# Shaping a nanobody against an Aeromonas head-tail joining protein

The target, a head-tail joining protein from Aeromonas: MQISARKLSGEPATYTPKQGDPYPVTAFLAAENVMVGARSEPRHQIDLILPELVPPFARQGDQITLRGRQYRIDGLLEGSDNGTTLRVMVV

The starting nanobody, numbered sequentially along its chain: QVQLQESGGGLVQAGGSLRLSCAASGRTSSIDIMAWFRQTPGKEREFVAAILWKSGFTLYADSVKGRLTISRGNAKNTVSLQMNVLKPDDTAVYYCAADSWSPSGDSLYWGQGTQVTVSS

The two are predicted to dock like this:
Amino acid sequence: MQISARKLSGEPATYTPKQGDPYPVTAFLAAENVMVGARSEPRHQIDLILPELVPPFARQGDQITLRGRQYRIDGLLEGSDNGTTLRVMVV
Amino acid sequence: QVQLQESGGGLVQAGGSLRLSCAASGRTSSIDIMAWFRQTPGKEREFVAAILWKSGFTLYADSVKGRLTISRGNAKNTVSLQMNVLKPDDTAVYYCAADSWSPSGDSLYWGQGTQVTVSS
Repeated sequence: MQISARKLSGEPATYTPKQGDPYPVTAFLAAENVMVGARSEPRHQIDLILPELVPPFARQGDQITLRGRQYRIDGLLEGSDNGTTLRVMVV
Repeated sequence: QVQLQESGGGLVQAGGSLRLSCAASGRTSSIDIMAWFRQTPGKEREFVAAILWKSGFTLYADSVKGRLTISRGNAKNTVSLQMNVLKPDDTAVYYCAADSWSPSGDSLYWGQGTQVTVSS
């Protein structure tokens, strides 16, 4: 079953690199509780706007704070919108 | 540790083409991104292009879209940067980078760089 991704208008979020100072970004909570294996813990999918990132790609282990919740990037999935966004898996 | 070796730089006239290559060796199993950056004297290192290793998804700086293409190379753990319609502003040292993840730490690894010079 496809997990429905609600398209949200971009929300303010904070990107915190493993090394470096946090900075503001725009994020979209694309999916929640995505199944990873039969009995795995839930994961979530967040879309990021690549030109806002420094460097302009997301890195595994970096953090995103969105709606007061802190997520850690656990996977890089795929881009969309002619390469201007990147979907990441987070925990 | 990951070691990166660039090759393919040189002198070319404006409008010409070059193909850069970068080979990764060492602990390459944890690489999830390979990328190209470039630097001119007196300026900060500038992002050029990246490829996400698992998906093959590619990213480009706006200044190079349509002219430069990053791809996996023919050899294992190799990336290429095909550079077409080169402009004098493309003159720089081009650095290969690899981003790796591991539970004990991660690093953005850099090669030694290869000079690209575009004459008008």

Every complex here is a model, and every binding outcome is a prediction drawn from those models rather than a measurement.

## Design 1: L59→Q

We begin with L59→Q in the binder's CDR2, and predicted binding is essentially unchanged. The starting nanobody has no reliable placement on the target, so we have no old contacts to compare. The new glutamine lies against target L50, but that brings no clear benefit. The starting sequence remains the running best.

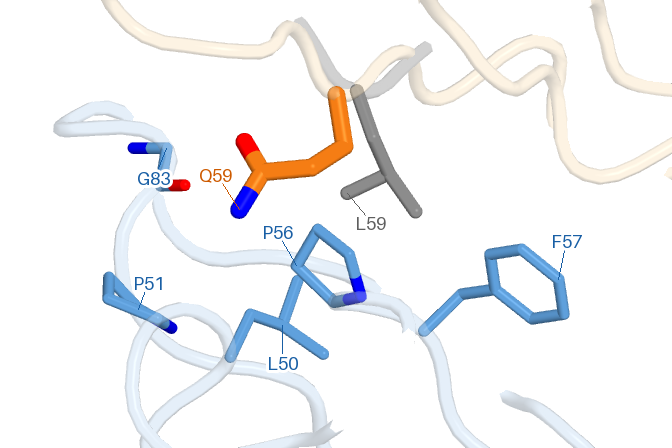
L59→Q near target L50, P51 and P56, with the old side chain gray, the new one orange and target residues blue. Here and below, any dashes link polar atoms that lie close in one sampled model; the description keeps to bonds found in a majority of the models.

## Design 2: D32→N + D99→Q

Next come D32→N in CDR1 and D99→Q in CDR3, a pair the calculation strongly favors. The binder now takes up a defined position. Its Q99 hydrogen-bonds to the backbone of target A58, while its N32 only grazes target L86. Both mutations remove a negative charge, and glutamine adds reach and an amide that can donate a hydrogen bond. We cannot divide the credit, and both go forward in the new running best.

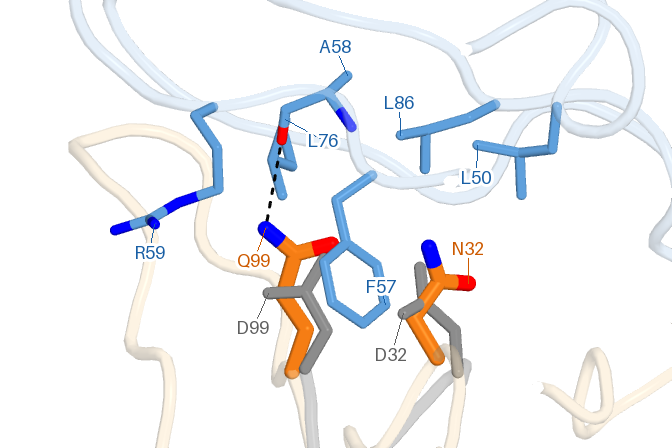
D32→N + D99→Q near target A58, R59 and L86, with the old binder laid onto the new pose.

## Design 3: I33→L

With I33→L in CDR1, the calculation shows no real preference. Either side chain rests against target F57, as we might expect of two hydrophobic isomers. Elsewhere, binder K54 gains contact with target E78, and binder A35 loses touch with target F57. We keep isoleucine.

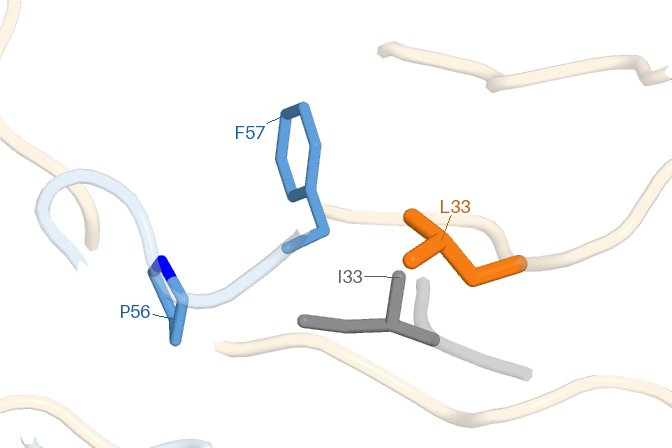
I33→L beside target P56 and F57.

## Design 4: A50→Y + L59→V

Now take A50→Y + L59→V, both in CDR2: predicted binding is weaker. The tyrosine reaches target L50, where alanine only brushed target P56. But binder L59 had covered target P51 and P56, and the shorter valine hardly reaches P51. Binder A35 also parts from target F57. Lost cover on the prolines, crowding by the tyrosine, or both could be responsible. Neither mutation stays.

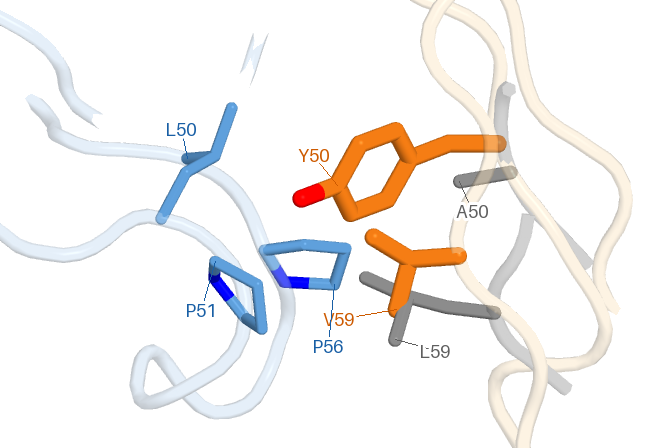
A50→Y + L59→V near target L50, P51 and P56.

## Design 5: K54→A + D106→E

Combining K54→A in CDR2 with D106→E in CDR3 leaves the prediction about where it was. Binder K54 only skims target E78 and D81, so alanine has little to lose. Glutamate, like aspartate, forms a salt bridge with target R59 and a hydrogen bond with target Q60. That arginine seems content with either length of acid. Design 2 is still the running best.

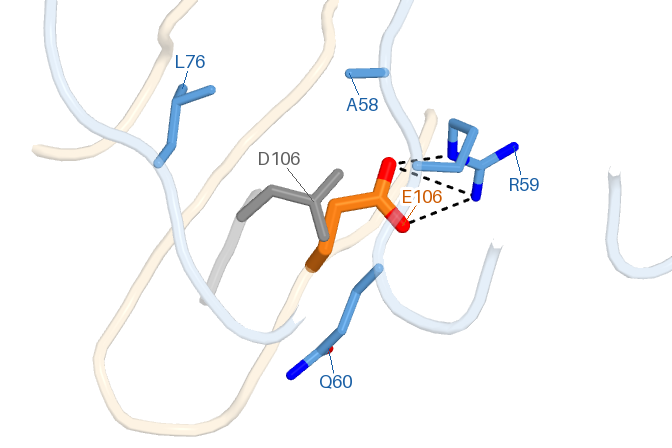
D106→E beside target R59 and Q60.

## Design 6: I33→Y

Back in CDR1, I33→Y is heavily disfavored. Isoleucine sat against target F57; with tyrosine, the model can no longer place the binder reliably. Since leucine was accepted here, the likely lesson is that this spot takes a medium aliphatic side chain and has trouble fitting a large ring with a polar tip. I33 stays.

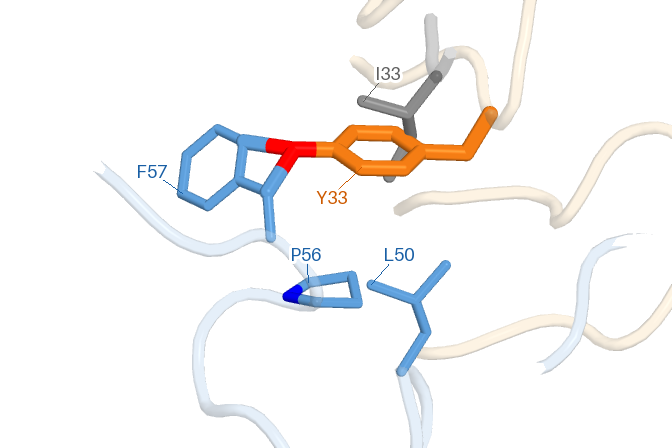
I33→Y near target L50, P56 and F57.

## Design 7: W101→M + G105→L

In CDR3, W101→M + G105→L gives weaker predicted binding. The tryptophan lay against target L76, whereas methionine meets target E78 and L86 instead. At binder position 105, leucine merely brushes target Q60, which glycine already did. Giving up a broad aromatic face may be costly, and so may losing glycine's backbone freedom. The pair does not tell us which, and we set both aside.

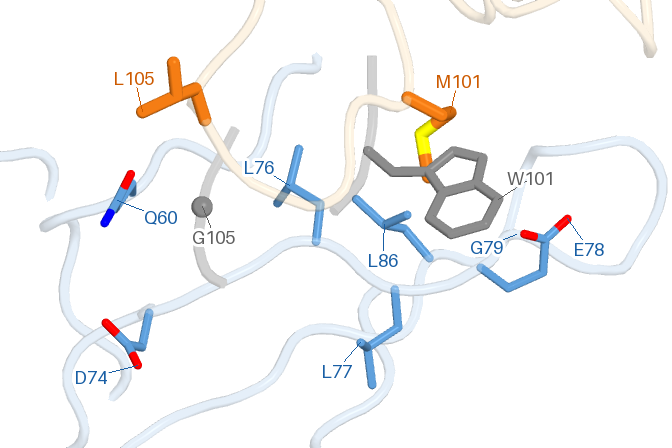
W101→M + G105→L near target Q60, L76, E78 and L86.

## Design 8: K54→S + Q99→M

For K54→S in CDR2 plus Q99→M in CDR3, predicted binding is much weaker. The binder no longer settles into a dependable pose. Methionine is roughly the size of glutamine, but has no amide to offer the backbone of target A58. Because design 5 tolerated the loss of the lightly engaged K54, suspicion falls mainly on position 99. The running best stands.

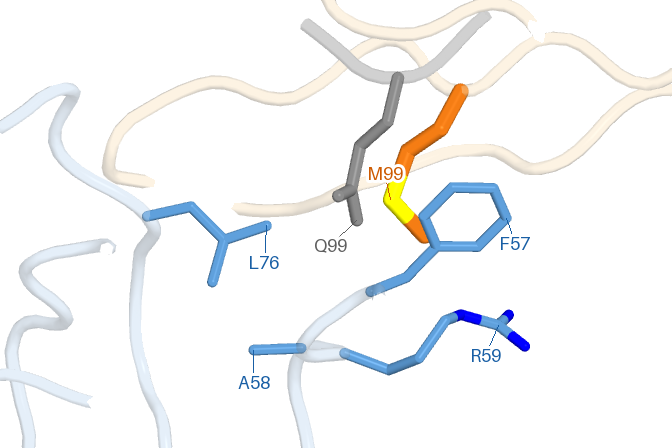
Q99→M near target F57, A58 and R59.

## Design 9: L52→V + L59→M

The CDR2 pair L52→V + L59→M is favored by the calculation. Binder position 52 trades contact with target L50 for contact with target G83. Methionine at 59 keeps target P51 and P56 and takes over L50, which binder I33 now reaches too. Binder W101 gains target L77 and E78, although binder D106 loses its hydrogen bond to target Q60.

One reading is that the smaller valine makes room while the long, flexible methionine spreads across the hydrophobic patch. Both mutations are carried into the new running best.

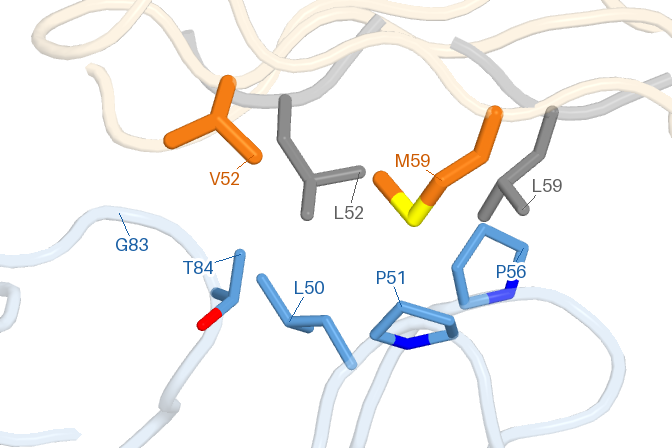
L52→V + L59→M near target L50, P51, P56 and G83.

## Design 10: K54→N

On its own, K54→N in CDR2 makes little difference to predicted binding. Lysine only skimmed target E78, and asparagine has no lasting partner. Binder D106 recovers its hydrogen bond to target Q60, while binder Q99 slips off target L76 and binder W101 off L77 and E78. Position 54 looks peripheral, and we stay with design 9.

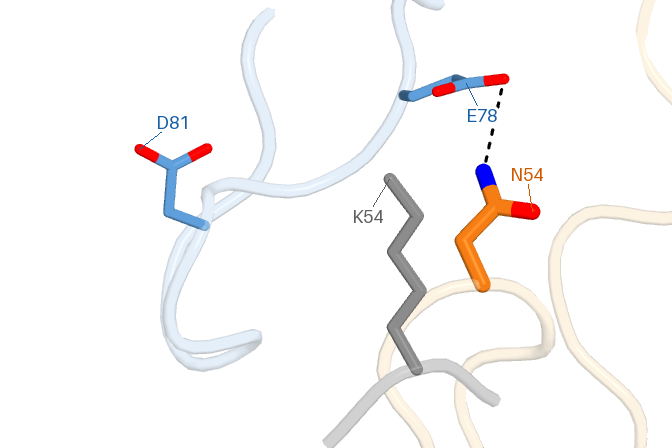
K54→N near target E78 and D81.

## Design 11: Q99→P

Turning to Q99→P in CDR3, we find that predicted binding drops sharply. Proline still touches target F57, but gives up target L76 and the hydrogen bond to A58. Further along the loop, backbone hydrogen bonds from binder S102 to target L76 and from binder G105 to target D74 also vanish. Proline cannot donate a hydrogen bond, and its rigid ring probably reshapes CDR3 as well. We keep glutamine.

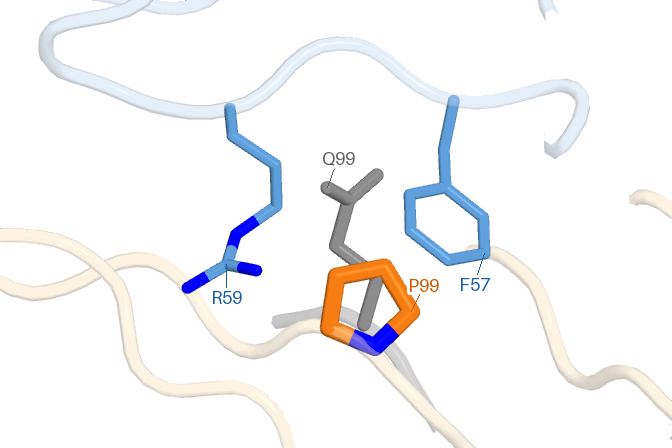
Q99→P near target F57 and R59, with the old binder laid onto the new pose.

## Design 12: Q99→D + S102→T

Staying in CDR3, Q99→D + S102→T is strongly disfavored. The binder adopts a different pose, in which the restored aspartate forms a salt bridge with target R59 in place of glutamine's bond to A58. Binder T102 loses serine's backbone pairing with target L76. Notice that a new salt bridge need not help: here it apparently fails to make up for the arrangement lost. Neither mutation goes forward.

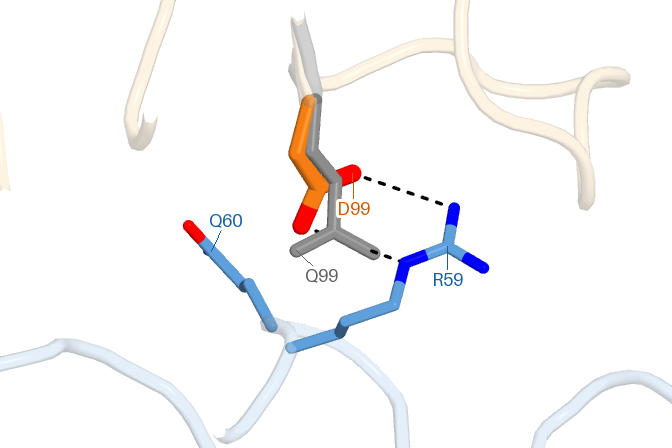
Q99→D near target R59 and Q60, with the old binder laid onto the new pose.

## Design 13: F57→A + S102→T

Here the binder's own F57, in CDR2, changes: F57→A + S102→T comes out about level with the running best. The ring had rested on target P51 and T84, and alanine meets target G83 instead. Binder S104 gains a hydrogen bond to target D74, while binder W101 leaves target L76. This time T102 keeps its backbone bond to L76, which points to Q99→D as the main trouble in design 12. We retain design 9.

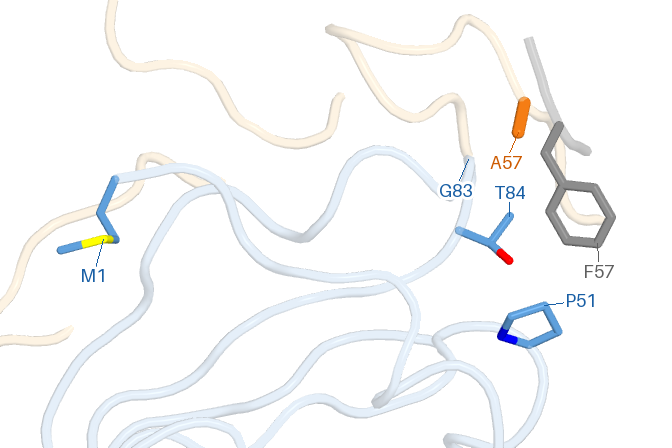
Binder F57→A near target P51, G83 and T84.

## Design 14: P103→R + S104→G

With P103→R + S104→G in CDR3, the prediction hardly moves. Proline lightly touched target D74, G75, L76 and M89, while arginine finds no regular partner. Binder position 104 swaps glancing contacts with target D74 and G75 for one with Q60, and binder W101 loses target L77. Both side chains may matter little, or their effects may cancel. The running best is unchanged.

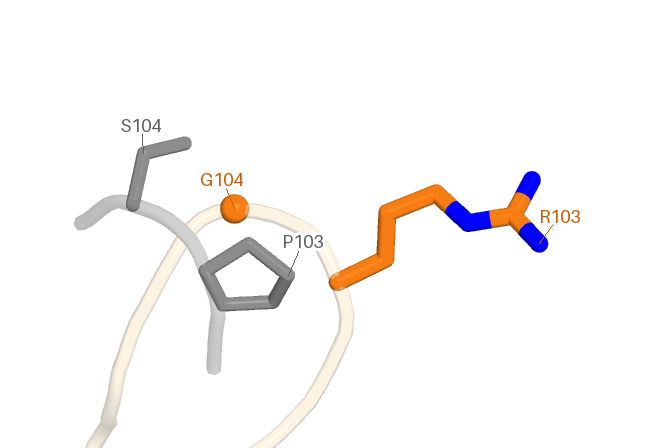
P103→R + S104→G, with the old binder laid onto the new pose and no target residue close enough to draw.

## Design 15: F57→W + S107→R

The binder mutations F57→W in CDR2 and S107→R in CDR3 together weaken predicted binding. Tryptophan meets the same target P51 and T84 as phenylalanine, so its extra bulk finds no new partner. Arginine loses serine's faint touch on target L76. Binder S104 and D106 gain hydrogen bonds to target Q60, but binder W101 lets go of L77 and E78. These mixed changes offer no clear explanation, and we drop the pair.

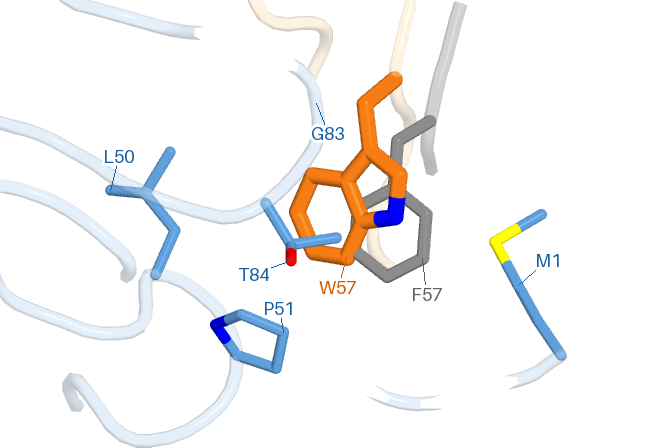
Binder F57→W near target P51, G83 and T84.

## Design 16: S102→P + S104→T

What about S102→P + S104→T in CDR3? Predicted binding is far weaker. The backbone bond between binder position 102 and target L76 shrinks to a glancing contact, T104 drifts clear of the target, and binder W101 loses target E78. Threonine preserved that bond in design 13; proline, with no backbone NH and little flexibility, plausibly cannot. T104 may contribute too, and both serines stay.

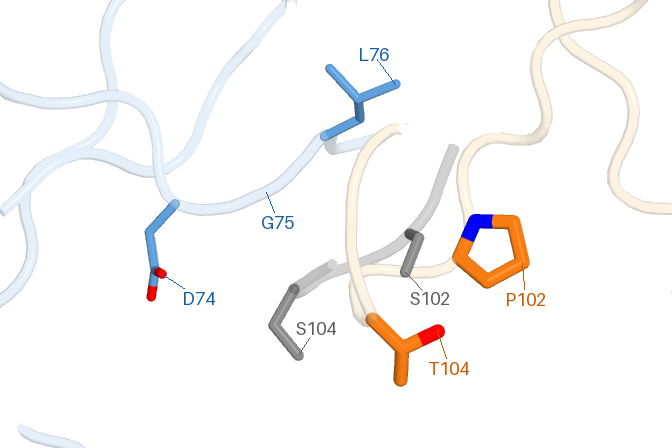
S102→P + S104→T near target D74, G75 and L76.

## Design 17: G105→A + D106→P

A little further along CDR3, G105→A + D106→P is disfavored by the calculation. Alanine loses glycine's backbone hydrogen bond with target D74. Proline lies against target G75, but cannot replace aspartate's salt bridge with target R59. Both mutations also restrict the loop's backbone, so either could account for the decline. Design 9 remains the running best.

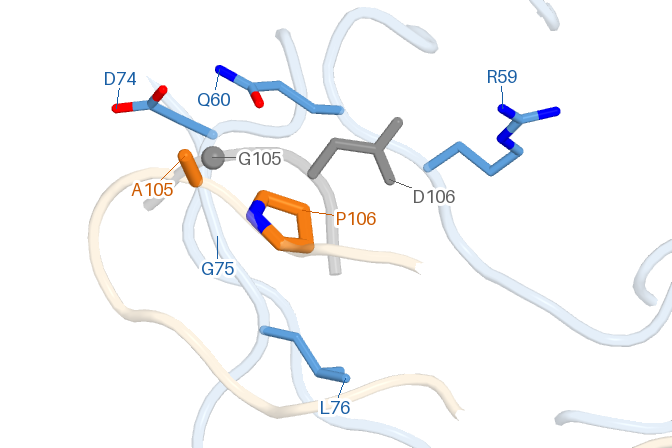
G105→A + D106→P near target R59, D74 and G75.

## Design 18: P103→R

Now P103→R appears alone, and predicted binding is stronger. The arginine itself makes no lasting target contact, but the pose shifts. Binder N32 now meets target L76, binder F57 reaches target G83, and binder W101 gains target R59 while leaving L77 and E78. Binder Q99 releases target L76.

The benefit looks indirect, perhaps because removing proline lets CDR3 settle differently. Comparison with design 14 suggests that S104→G offset the gain there. This becomes the running best.

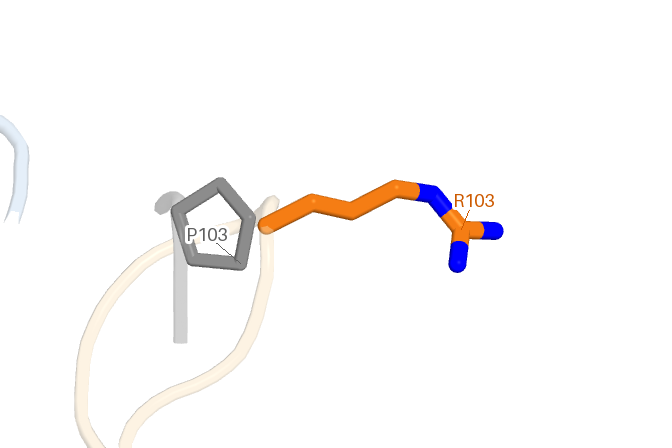
P103→R, with the old binder laid onto the new pose and no target residue close enough to draw.

## Design 19: V52→L + K54→N

In CDR2, V52→L + K54→N yields weaker predicted binding. Leucine presses against target L50, which valine only brushed, and binder I33 loses its own contact with that residue. Position 54 merely swaps a light touch on target E78 for one on D81. Since K54→N was neutral in design 10, the larger leucine is the likelier cause, possibly by crowding I33 away. We keep neither mutation.

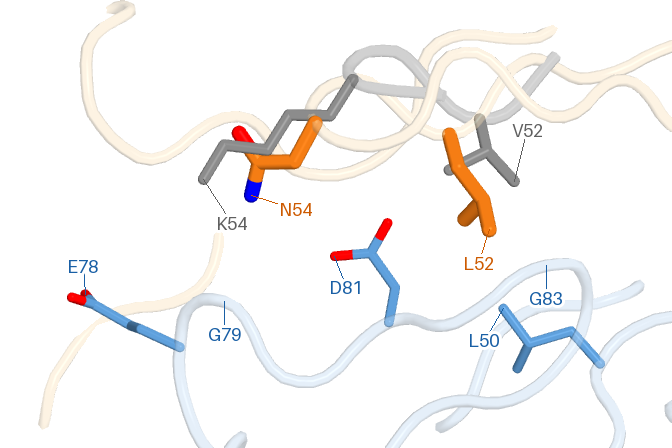
V52→L + K54→N near target L50, E78, D81 and G83.

## The final design

The best overall is design 18, which carries D32→N + L52→V + L59→M + D99→Q + P103→R. Its predicted binding is far stronger than that of the starting nanobody, though the modeled interface is only moderately certain.

Its sequence: QVQLQESGGGLVQAGGSLRLSCAASGRTSSINIMAWFRQTPGKEREFVAAIVWKSGFTMYADSVKGRLTISRGNAKNTVSLQMNVLKPDDTAVYYCAAQSWSRSGDSLYWGQGTQVTVSS

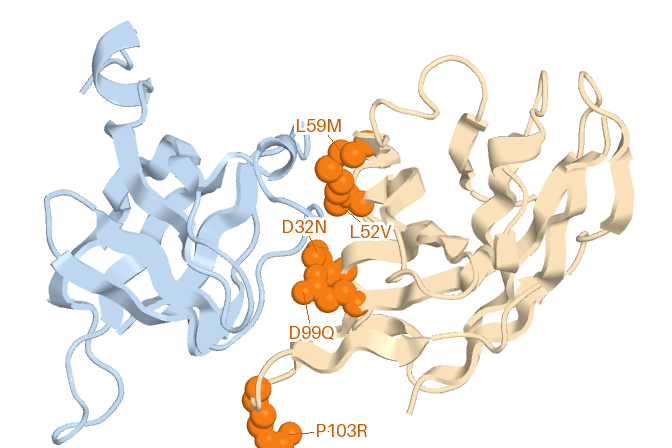
The whole final complex, with the target pale blue, the binder pale orange and side chains that differ from the start as orange spheres.

## What this target wants from a binder

The predictions favor hydrophobic cover over the target's helical L50 and P51 and its loop residues P55, P56 and F57. Target F57 is surrounded by binder I33, A35, Q99, L108 and framework F37, with framework F47 against P55 and P56. Binder position 33 suits isoleucine or leucine. Long, flexible M59 paired with small V52 does well over L50 and the neighboring prolines.

In CDR3, the calculation favors glutamine at 99, bonded to the backbone of target A58, and an acid at 106 facing target R59. It also supports keeping broad W101 against target R59, Q60, G75 and L76, and glycine at 105, although both were changed only alongside other mutations. Arginine does better than proline at 103, apparently through the pose. Binder positions 54 and 57 look more forgiving.

The clearest things to avoid in the binder are tyrosine at 33 and replacing Q99: designs with methionine, proline or aspartate there all have much weaker predicted binding. Designs that put proline at 102 or 106 are also disfavored. Throughout, the predictions favor side chains that preserve the hydrophobic patch and CDR3's polar anchors over those that simply add bulk or a new salt bridge.